Biochemist: The target is a PepSY domain-containing protein: MRVTRLPLLALLAALSLGSPALAGDADHQRARKAVAKGEALPLDVMLQRLAKVAPGEVIDIEFERERGRWVYEFKVLQPDGAIREVEMDAKTAQVLEIEIERP

The starting design is an 81-residue minibinder: DDDDDDDDKFYELMRRRFRRILRRFRRRGGKEFSEEVVERIFERLKKLINFYYYWFPDEDDLEKLLSRFLDALAKLLERAQ

In silico complex, binder last:
Amino acid sequence: MRVTRLPLLALLAALSLGSPALAGDADHQRARKAVAKGEALPLDVMLQRLAKVAPGEVIDIEFERERGRWVYEFKVLQPDGAIREVEMDAKTAQVLEIEIERP
Amino acid sequence: DDDDDDDDKFYELMRRRFRRILRRFRRRGGKEFSEEVVERIFERLKKLINFYYYWFPDEDDLEKLLSRFLDALAKLLERAQ
């Protein structure tokens, strides 16, 4: 069978991978609690920083604890159809990793 | 207090817009998605709403955000042809 890469299949895979890996229904609640404890910045501050490094439309947000710190992972759909995945330290808004998945 | 008919109507409106985009995609020769895929995409949309609602509870802000998400999805579907 031939292997075909389609931009739509890449988008669907990215959405599906994010959803099953996290019980998504708790992420926004965890972010709210972390901000209240002073362990993370508010989402609007994070989105302002994100817009500087990844212009486009946010299509996924994940909030995870990694090695004792909170991390946001954003997927941003760019005008050209590429998806930019940006990982940011939630306490400092420092960009930790950027990946680009082109169709 | 916030569970009048507004939340149900809002999600119903967003579901209708989403399915309209899918119908246009199919009419232009696009691939038909399984119901499982359709539901996964819509659940992702609801996840974004839950994230934004706490930080941006103004209904106008939420509608703008959801409209932008749906516009982005439409662009991706058009390019997948």
């Amino acid at each position: 069978m031939r292997v075909t890469r389609l931009p739509l299949l890449a988008l669907l895979a990215a959405l599906s991978l994010g959803s099953p890996a996290l019980a998504g229904d708790a992420d926004h609640q965890r972010a709210r609690k972390a901000v209240a404890k002073g362990e993370a910045l508010p989402l609007d501050v994070m989105l302002q920083r994100l817009a500087k490094v990844a212009p486009g439309e946010v299509i996924d947000i994940e909030f995870e604890r990694e090695r004792g710190r909170w991390v946001y992972e954003f997927k941003v759909l760019q005008p050209d159809g590429a998806i930019r995945e940006v990982e940011m330290d939630a306490k400092t808004a420092q960009v930790l990793e950027i990946e680009i998945e082109r169709p | 207090d916030d569970d009048d008919d507004d939340d149900d109507k809002f999600y119903e409106l967003m579901r209708r817009r989403f399915r309209r985009i899918l119908r246009r995609f199919r009419r232009r020769g696009g691939k038909e998605f399984s119901e499982e895929v359709v539901e996964r995409i819509f659940e992702r949309l609801k996840k974004l709403i839950n994230f934004y609602y706490y930080w941006f509870p103004d209904e106008d802000d939420l509608e703008k955000l959801l409209s932008r998400f749906l516009d982005a999805l439409a662009k991706l579907l058009e390019r997948a042809q």

Where do they meet?

Structural biologist: Binder helices 2 and 3 lie against a target strand where acidic E57 and D60 alternate with nonpolar I59 and I61. Helix 2 also reaches the target's H28, R32, L43 and L47, and helix 3 its L77 and the following loop. Every structure and binding effect here is computed, not measured.

Biochemist: The first round edits the binder's helix 2 with K47W. The lysine forms a salt bridge with target D60 and a hydrogen bond to the I61 backbone. What happens?

Structural biologist: Predicted affinity falls sharply, and no reliable complex emerges. Tryptophan probably brings too much bulk and no charge to an acidic spot.

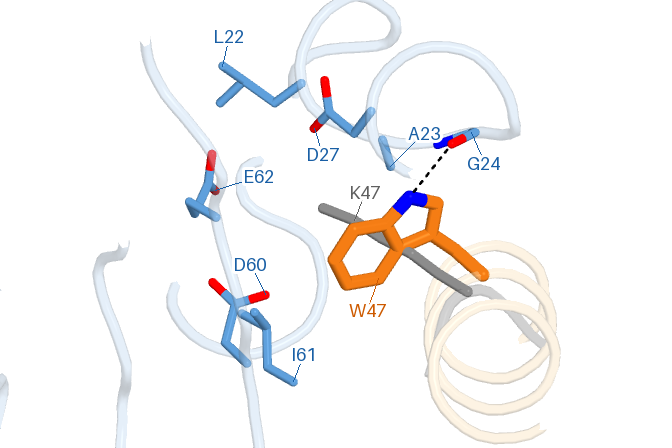
K47W, with the old side chain gray, the new one orange, and target residues including D60, I61 and E62 blue. Only one of the repeated predictions is pictured each time, with dashes for its possible hydrogen bonds; the text follows the consensus of the predictions, so the two can differ.

Biochemist: What about F33Y with R79F? Loop residue F33 touches target L8, while R79 in helix 3 hydrogen-bonds to the backbone of target P79 and D80.

Structural biologist: The pair scores far below the start, with the binder's placement uncertain. Phenylalanine cannot make arginine's hydrogen bonds, though either edit could be responsible.

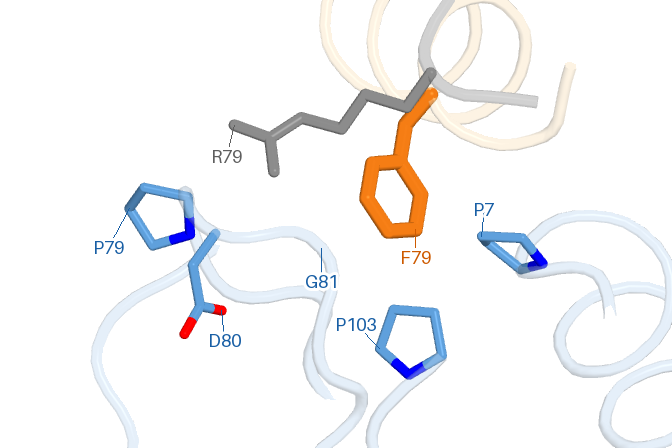
R79F overlaid on the earlier pose, near target P79, D80 and G81.

Biochemist: And Y52A with R79I? Besides that arginine, this changes a helix 2 tyrosine resting against target L43, L47 and I61.

Structural biologist: Predicted binding is greatly reduced, with no dependable arrangement. Alanine likely leaves that hydrophobic patch uncovered, but the arginine's loss may matter too.

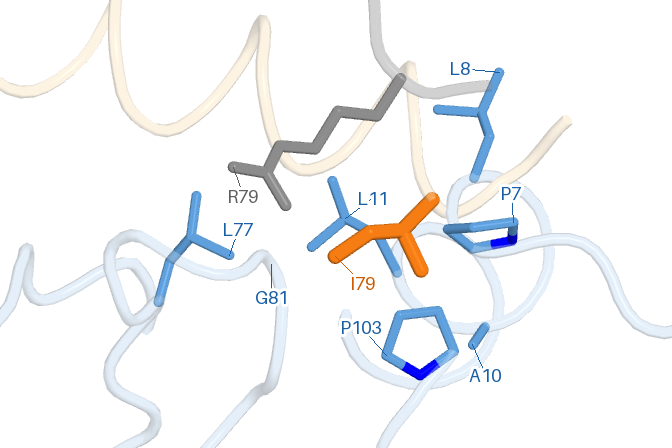
R79I overlaid on the earlier pose, near target L8, L11 and L77.

Biochemist: In helix 3, R68 pairs with target E57, and L76 touches target L11 and L77. How do R68Q and L76M fare?

Structural biologist: They are far inferior by the score, and the docking is unresolved. A lost charge pair or methionine's different shape could explain it.

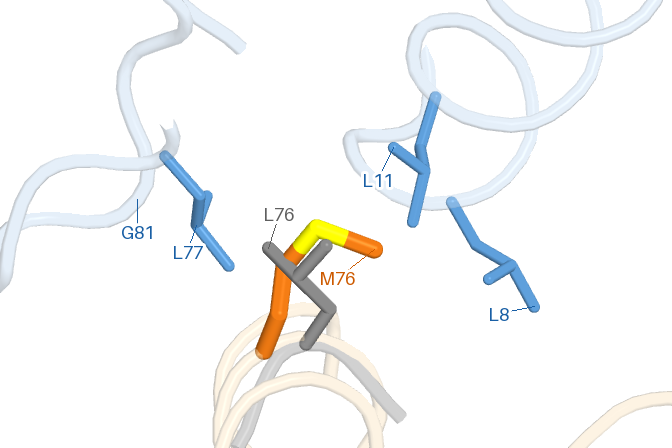
L76M overlaid on the earlier pose, near target L11 and L77.

Biochemist: R44Y and F51Y change helix 2. R44 contacts target L15 and pairs with D60; F51 nestles among target D27, H28, L43 and I61. What follows?

Structural biologist: The predicted effect is strongly negative, leaving no trustworthy contacts. Removing the charge beside target D60 is a plausible cause, but this round cannot separate the edits.

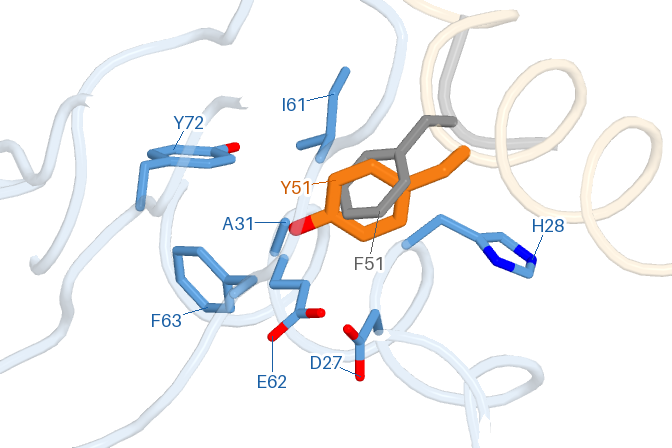
F51Y overlaid on the earlier pose, near target D27, H28 and I61.

Biochemist: What of N50A with L76I? N50 in helix 2 leans on target H28, and L76 on target L11 and L77.

Structural biologist: Predicted binding is essentially unchanged, so the start remains the best design so far. Alanine still touches target H28, suggesting the amide is dispensable, and isoleucine meets target L77 and G81.

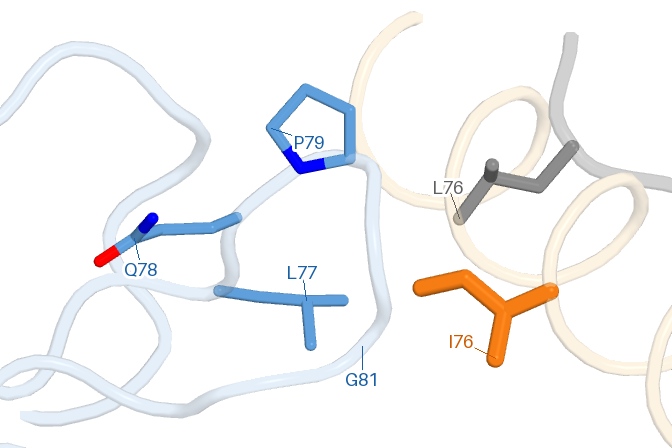
L76I near target L77 and G81, with the old binder overlaid on the new pose.

Biochemist: F69 in helix 3 lies against target I59. What does F69K do?

Structural biologist: Predicted affinity rises, making this the best design so far. The lysine forms a salt bridge with target E57 and a hydrogen bond to the V58 backbone. Those polar partners apparently suit an amine better than a ring, even though binder K47 loses its bonds to target D60 and I61.

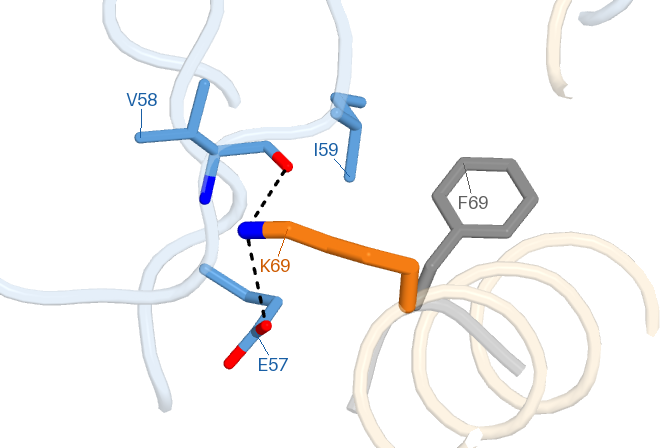
F69K beside target E57, V58 and I59.

Biochemist: On that background come Y54H and W55I, at the end of helix 2. Both old rings touch target R32, and the tryptophan also reaches A31, V35 and L43. The result?

Structural biologist: It scores above the best design so far, and both edits carry forward. Histidine stays against target R32, isoleucine meets target L43 and D44, and the binder shifts, restoring its K47 bonds. Smaller side chains may let the helix settle better, though neither edit can take the credit alone.

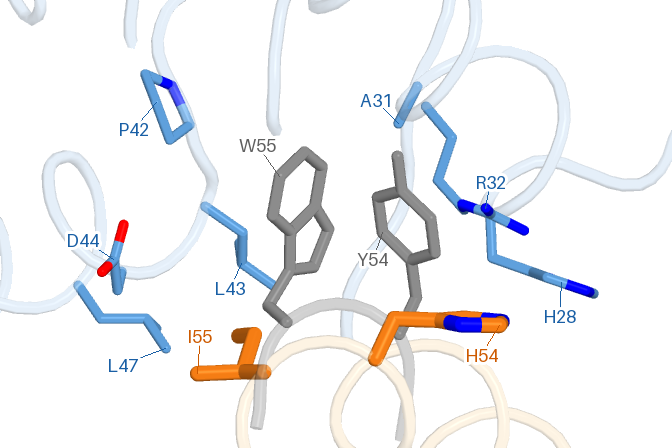
Y54H and W55I near target R32, L43 and D44.

Biochemist: How about N50G with F51Y? N50 touches target H28, and F51 still sits among target D27, H28, L43 and I61.

Structural biologist: The predicted effect is about neutral, and neither is kept. Glycine only grazes target H28, while tyrosine keeps the ring's contacts and hydrogen-bonds to the target's F63 backbone. Tyrosine can evidently fit, which casts suspicion on R44Y earlier, although the background differs.

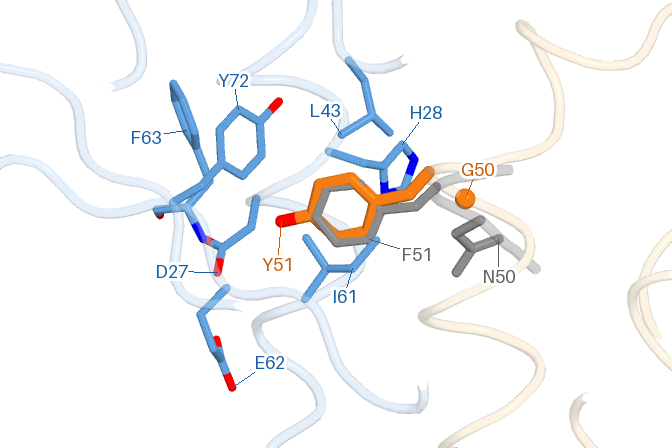
N50G and F51Y near target H28, I61 and F63.

Biochemist: Binder H54 rests on target R32. What comes of H54D?

Structural biologist: It scores about level, so histidine stays. Aspartate makes a salt bridge with target R32, but binder K47 loses its backbone hydrogen bond, perhaps offsetting the gain.

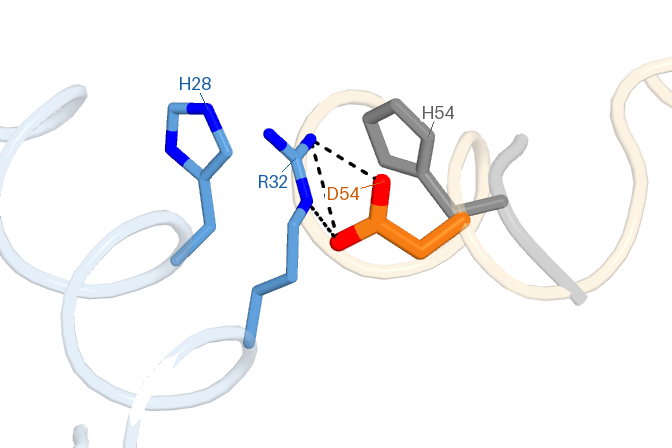
H54D beside target H28 and R32.

Biochemist: And K47E with R68Y? K47 now pairs with target D60 and E62 and bonds to the I61 backbone; R68 pairs with target E57.

Structural biologist: Predicted affinity falls steeply, without a credible bound structure. Both edits remove positive charge facing the acidic strand, and glutamate probably adds repulsion.

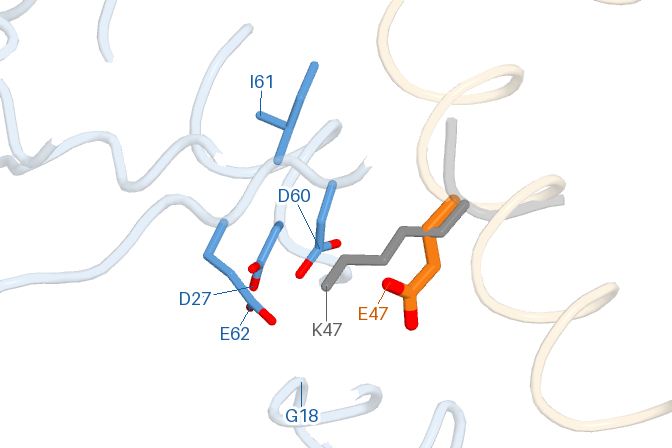
K47E overlaid on the earlier pose, near target D60, I61 and E62.

Biochemist: What about H54N and R68K, where the old residues meet target R32 and E57, respectively?

Structural biologist: Predicted binding is about unchanged, and the edits are dropped. The binder shifts, and each new residue merely brushes its partner, so neither original contact seems essential here.

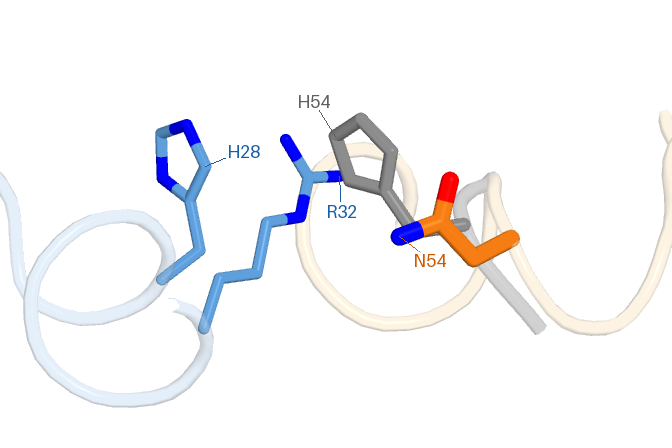
H54N near target H28 and R32.

Biochemist: H54W comes with K69F. The histidine touches target R32, and the lysine holds target E57 and the V58 backbone. How does that score?

Structural biologist: Far below the best design so far, with no convincing placement. Restoring phenylalanine removes the lysine's polar bonds, but the starting design docks with that ring, so tryptophan or the changed background may contribute.

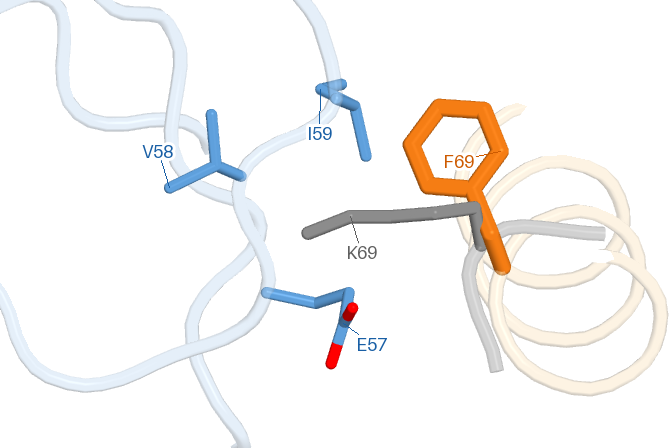
K69F overlaid on the earlier pose, near target E57, V58 and I59.

Biochemist: And K69L alone, replacing that same partner of target E57 and V58?

Structural biologist: Predicted binding is reduced. Leucine hardly reaches either residue, supporting the idea that this position benefits from a charged hydrogen-bond donor.

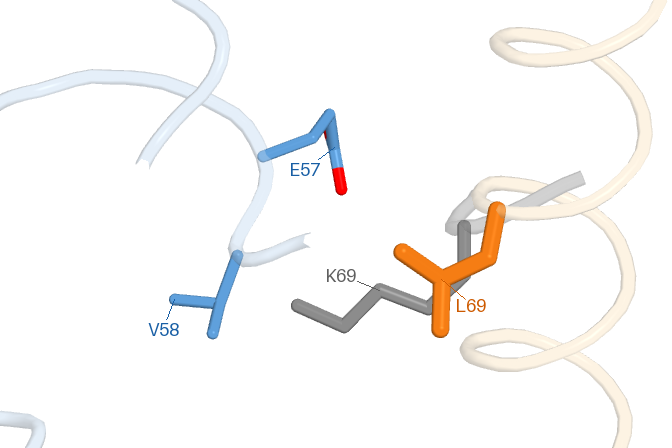
K69L beside target E57 and V58.

Biochemist: One turn along helix 3, A72 sits against target E57. What does A72G give?

Structural biologist: A design inferior by the score. Glycine makes no lasting contact, and the binder moves. The lost methyl group or glycine's tendency to loosen helices could account for it.

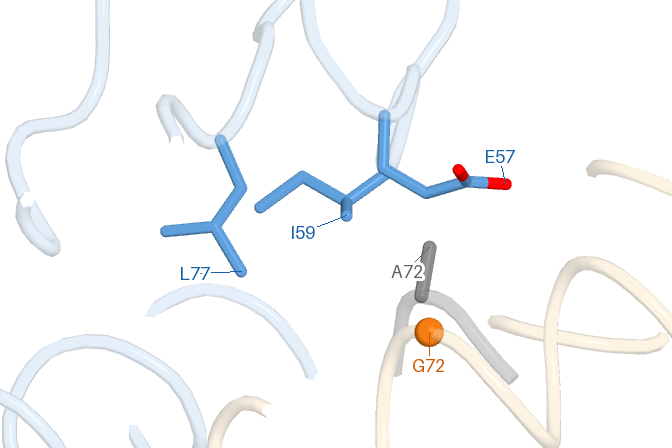
A72G near target E57, I59 and L77.

Biochemist: F51S replaces the ring lying among target D27, H28, L43 and I61. What is predicted?

Structural biologist: A large negative effect on predicted binding, with no reliable fit. Since phenylalanine and tyrosine can both occupy this pocket, serine is probably too small and polar to fill it.

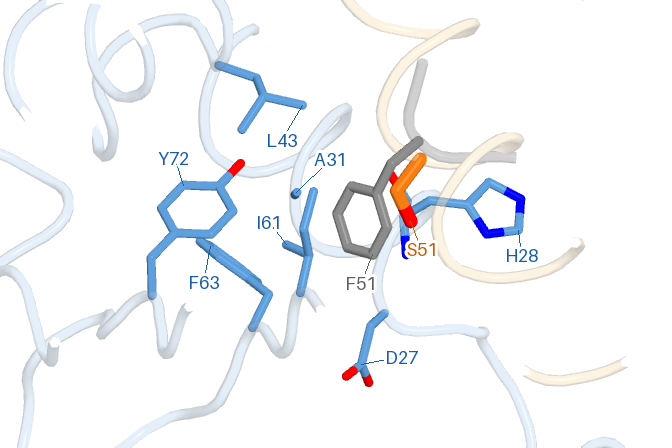
F51S overlaid on the earlier pose, near target H28, L43 and I61.

Biochemist: Now L22V with R44K. L22 in helix 1 has no persistent target contact; R44 touches target L15, bonds to its backbone and pairs with D60. What happens?

Structural biologist: Predicted binding is greatly improved, and both edits join the best design so far. Lysine keeps the salt bridge to target D60 but leaves L15. The binder repositions, bringing its F25 onto target D80 and G81, and its F33 onto G81. Valine stays off the interface, yet might alter how the binder's helices pack, so either edit could drive the gain.

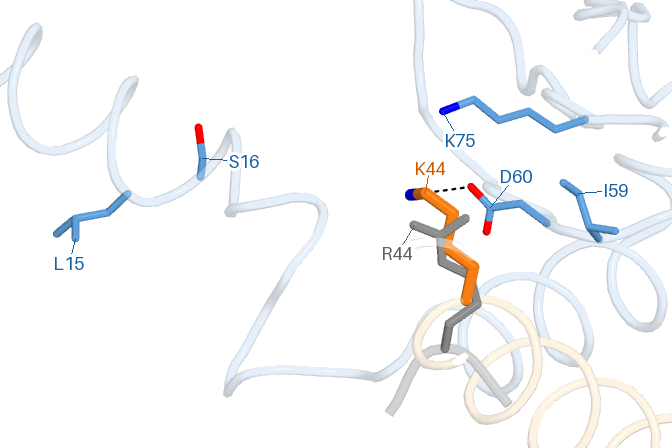
R44K near target L15, I59 and D60.

Biochemist: Binder L76 now touches target G56, E57, L77, Q78 and P79. How does L76V do?

Structural biologist: Predicted affinity falls. In a shifted arrangement, valine touches target L77 and I83. It seems too short to span leucine's patch, whereas the larger isoleucine is tolerated in an earlier paired edit.

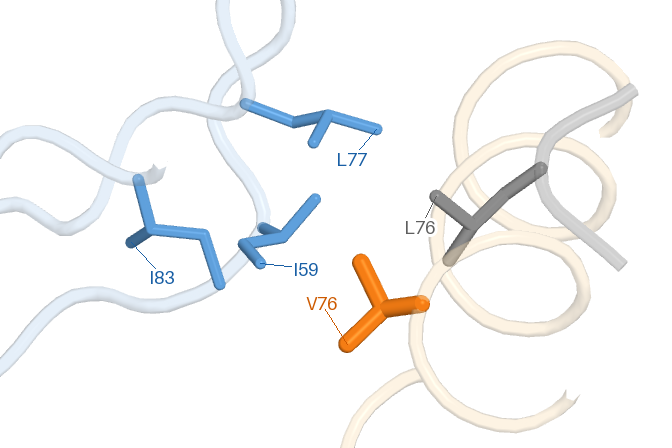
L76V near target L77 and I83, with the old binder overlaid on the new pose.

Biochemist: What about N50D with L73Y? N50 only skims target H28, and L73 in helix 3 rests on target E57.

Structural biologist: The pair scores far below the best design so far. Aspartate touches target H28, while tyrosine reaches target L15 and I59 and bonds to the I59 backbone. However, the binder shifts, and its F25 and F33 lose their contacts at target D80 and G81, which may outweigh the additions.

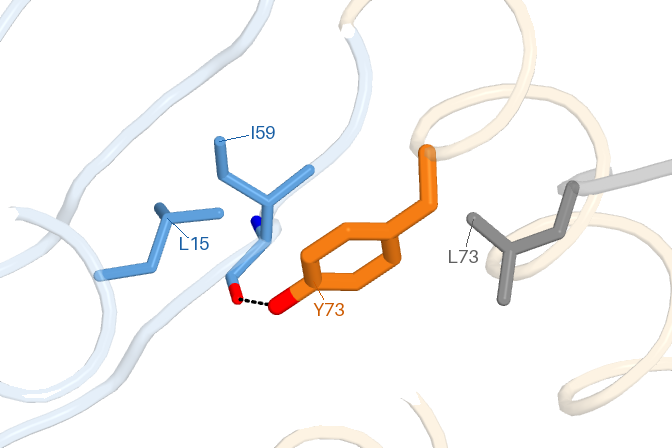
L73Y near target L15 and I59, with the old binder overlaid on the new pose.

Biochemist: Which design is best overall?

Structural biologist: The one carrying L22V, R44K, Y54H, W55I and F69K, which scores far above the start and has a confidently predicted interface: DDDDDDDDKFYELMRRRFRRIVRRFRRRGGKEFSEEVVERIFEKLKKLINFYYHIFPDEDDLEKLLSRKLDALAKLLERAQ

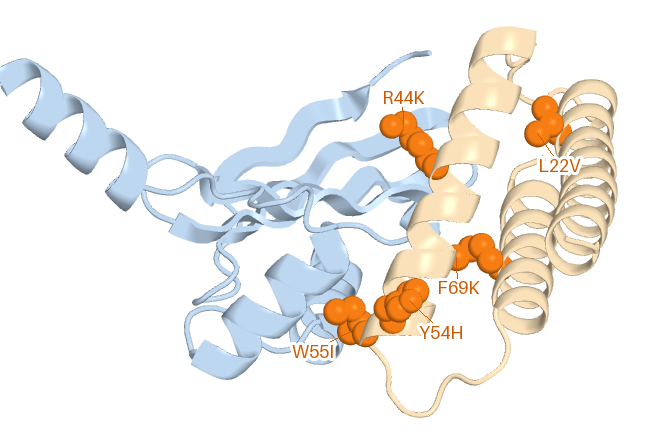
The final complex, with the target pale blue, the binder pale orange, and side chains that differ from the start as orange spheres.

Biochemist: So what does this target want from a binder?

Structural biologist: The predictions favor positive charge along the acidic strand: binder lysines 44 and 47 facing target D60, and lysine 69 facing target E57 and the V58 backbone. They also favor an aromatic ring at binder position 51, with Y52, I55 and F56 covering the hydrophobic patch around target L43, and L48 against target I59 and I61. On helix 3, alanine at 72 and leucine at 76 are preferred to smaller replacements. Binder positions 50 and 54 appear more forgiving.

The predictions argue against nonpolar or acidic replacements for those lysines, and against shrinking the ring at 51. An added salt bridge or hydrogen bond need not raise predicted affinity, so each edit is best judged by what the whole interface keeps and loses.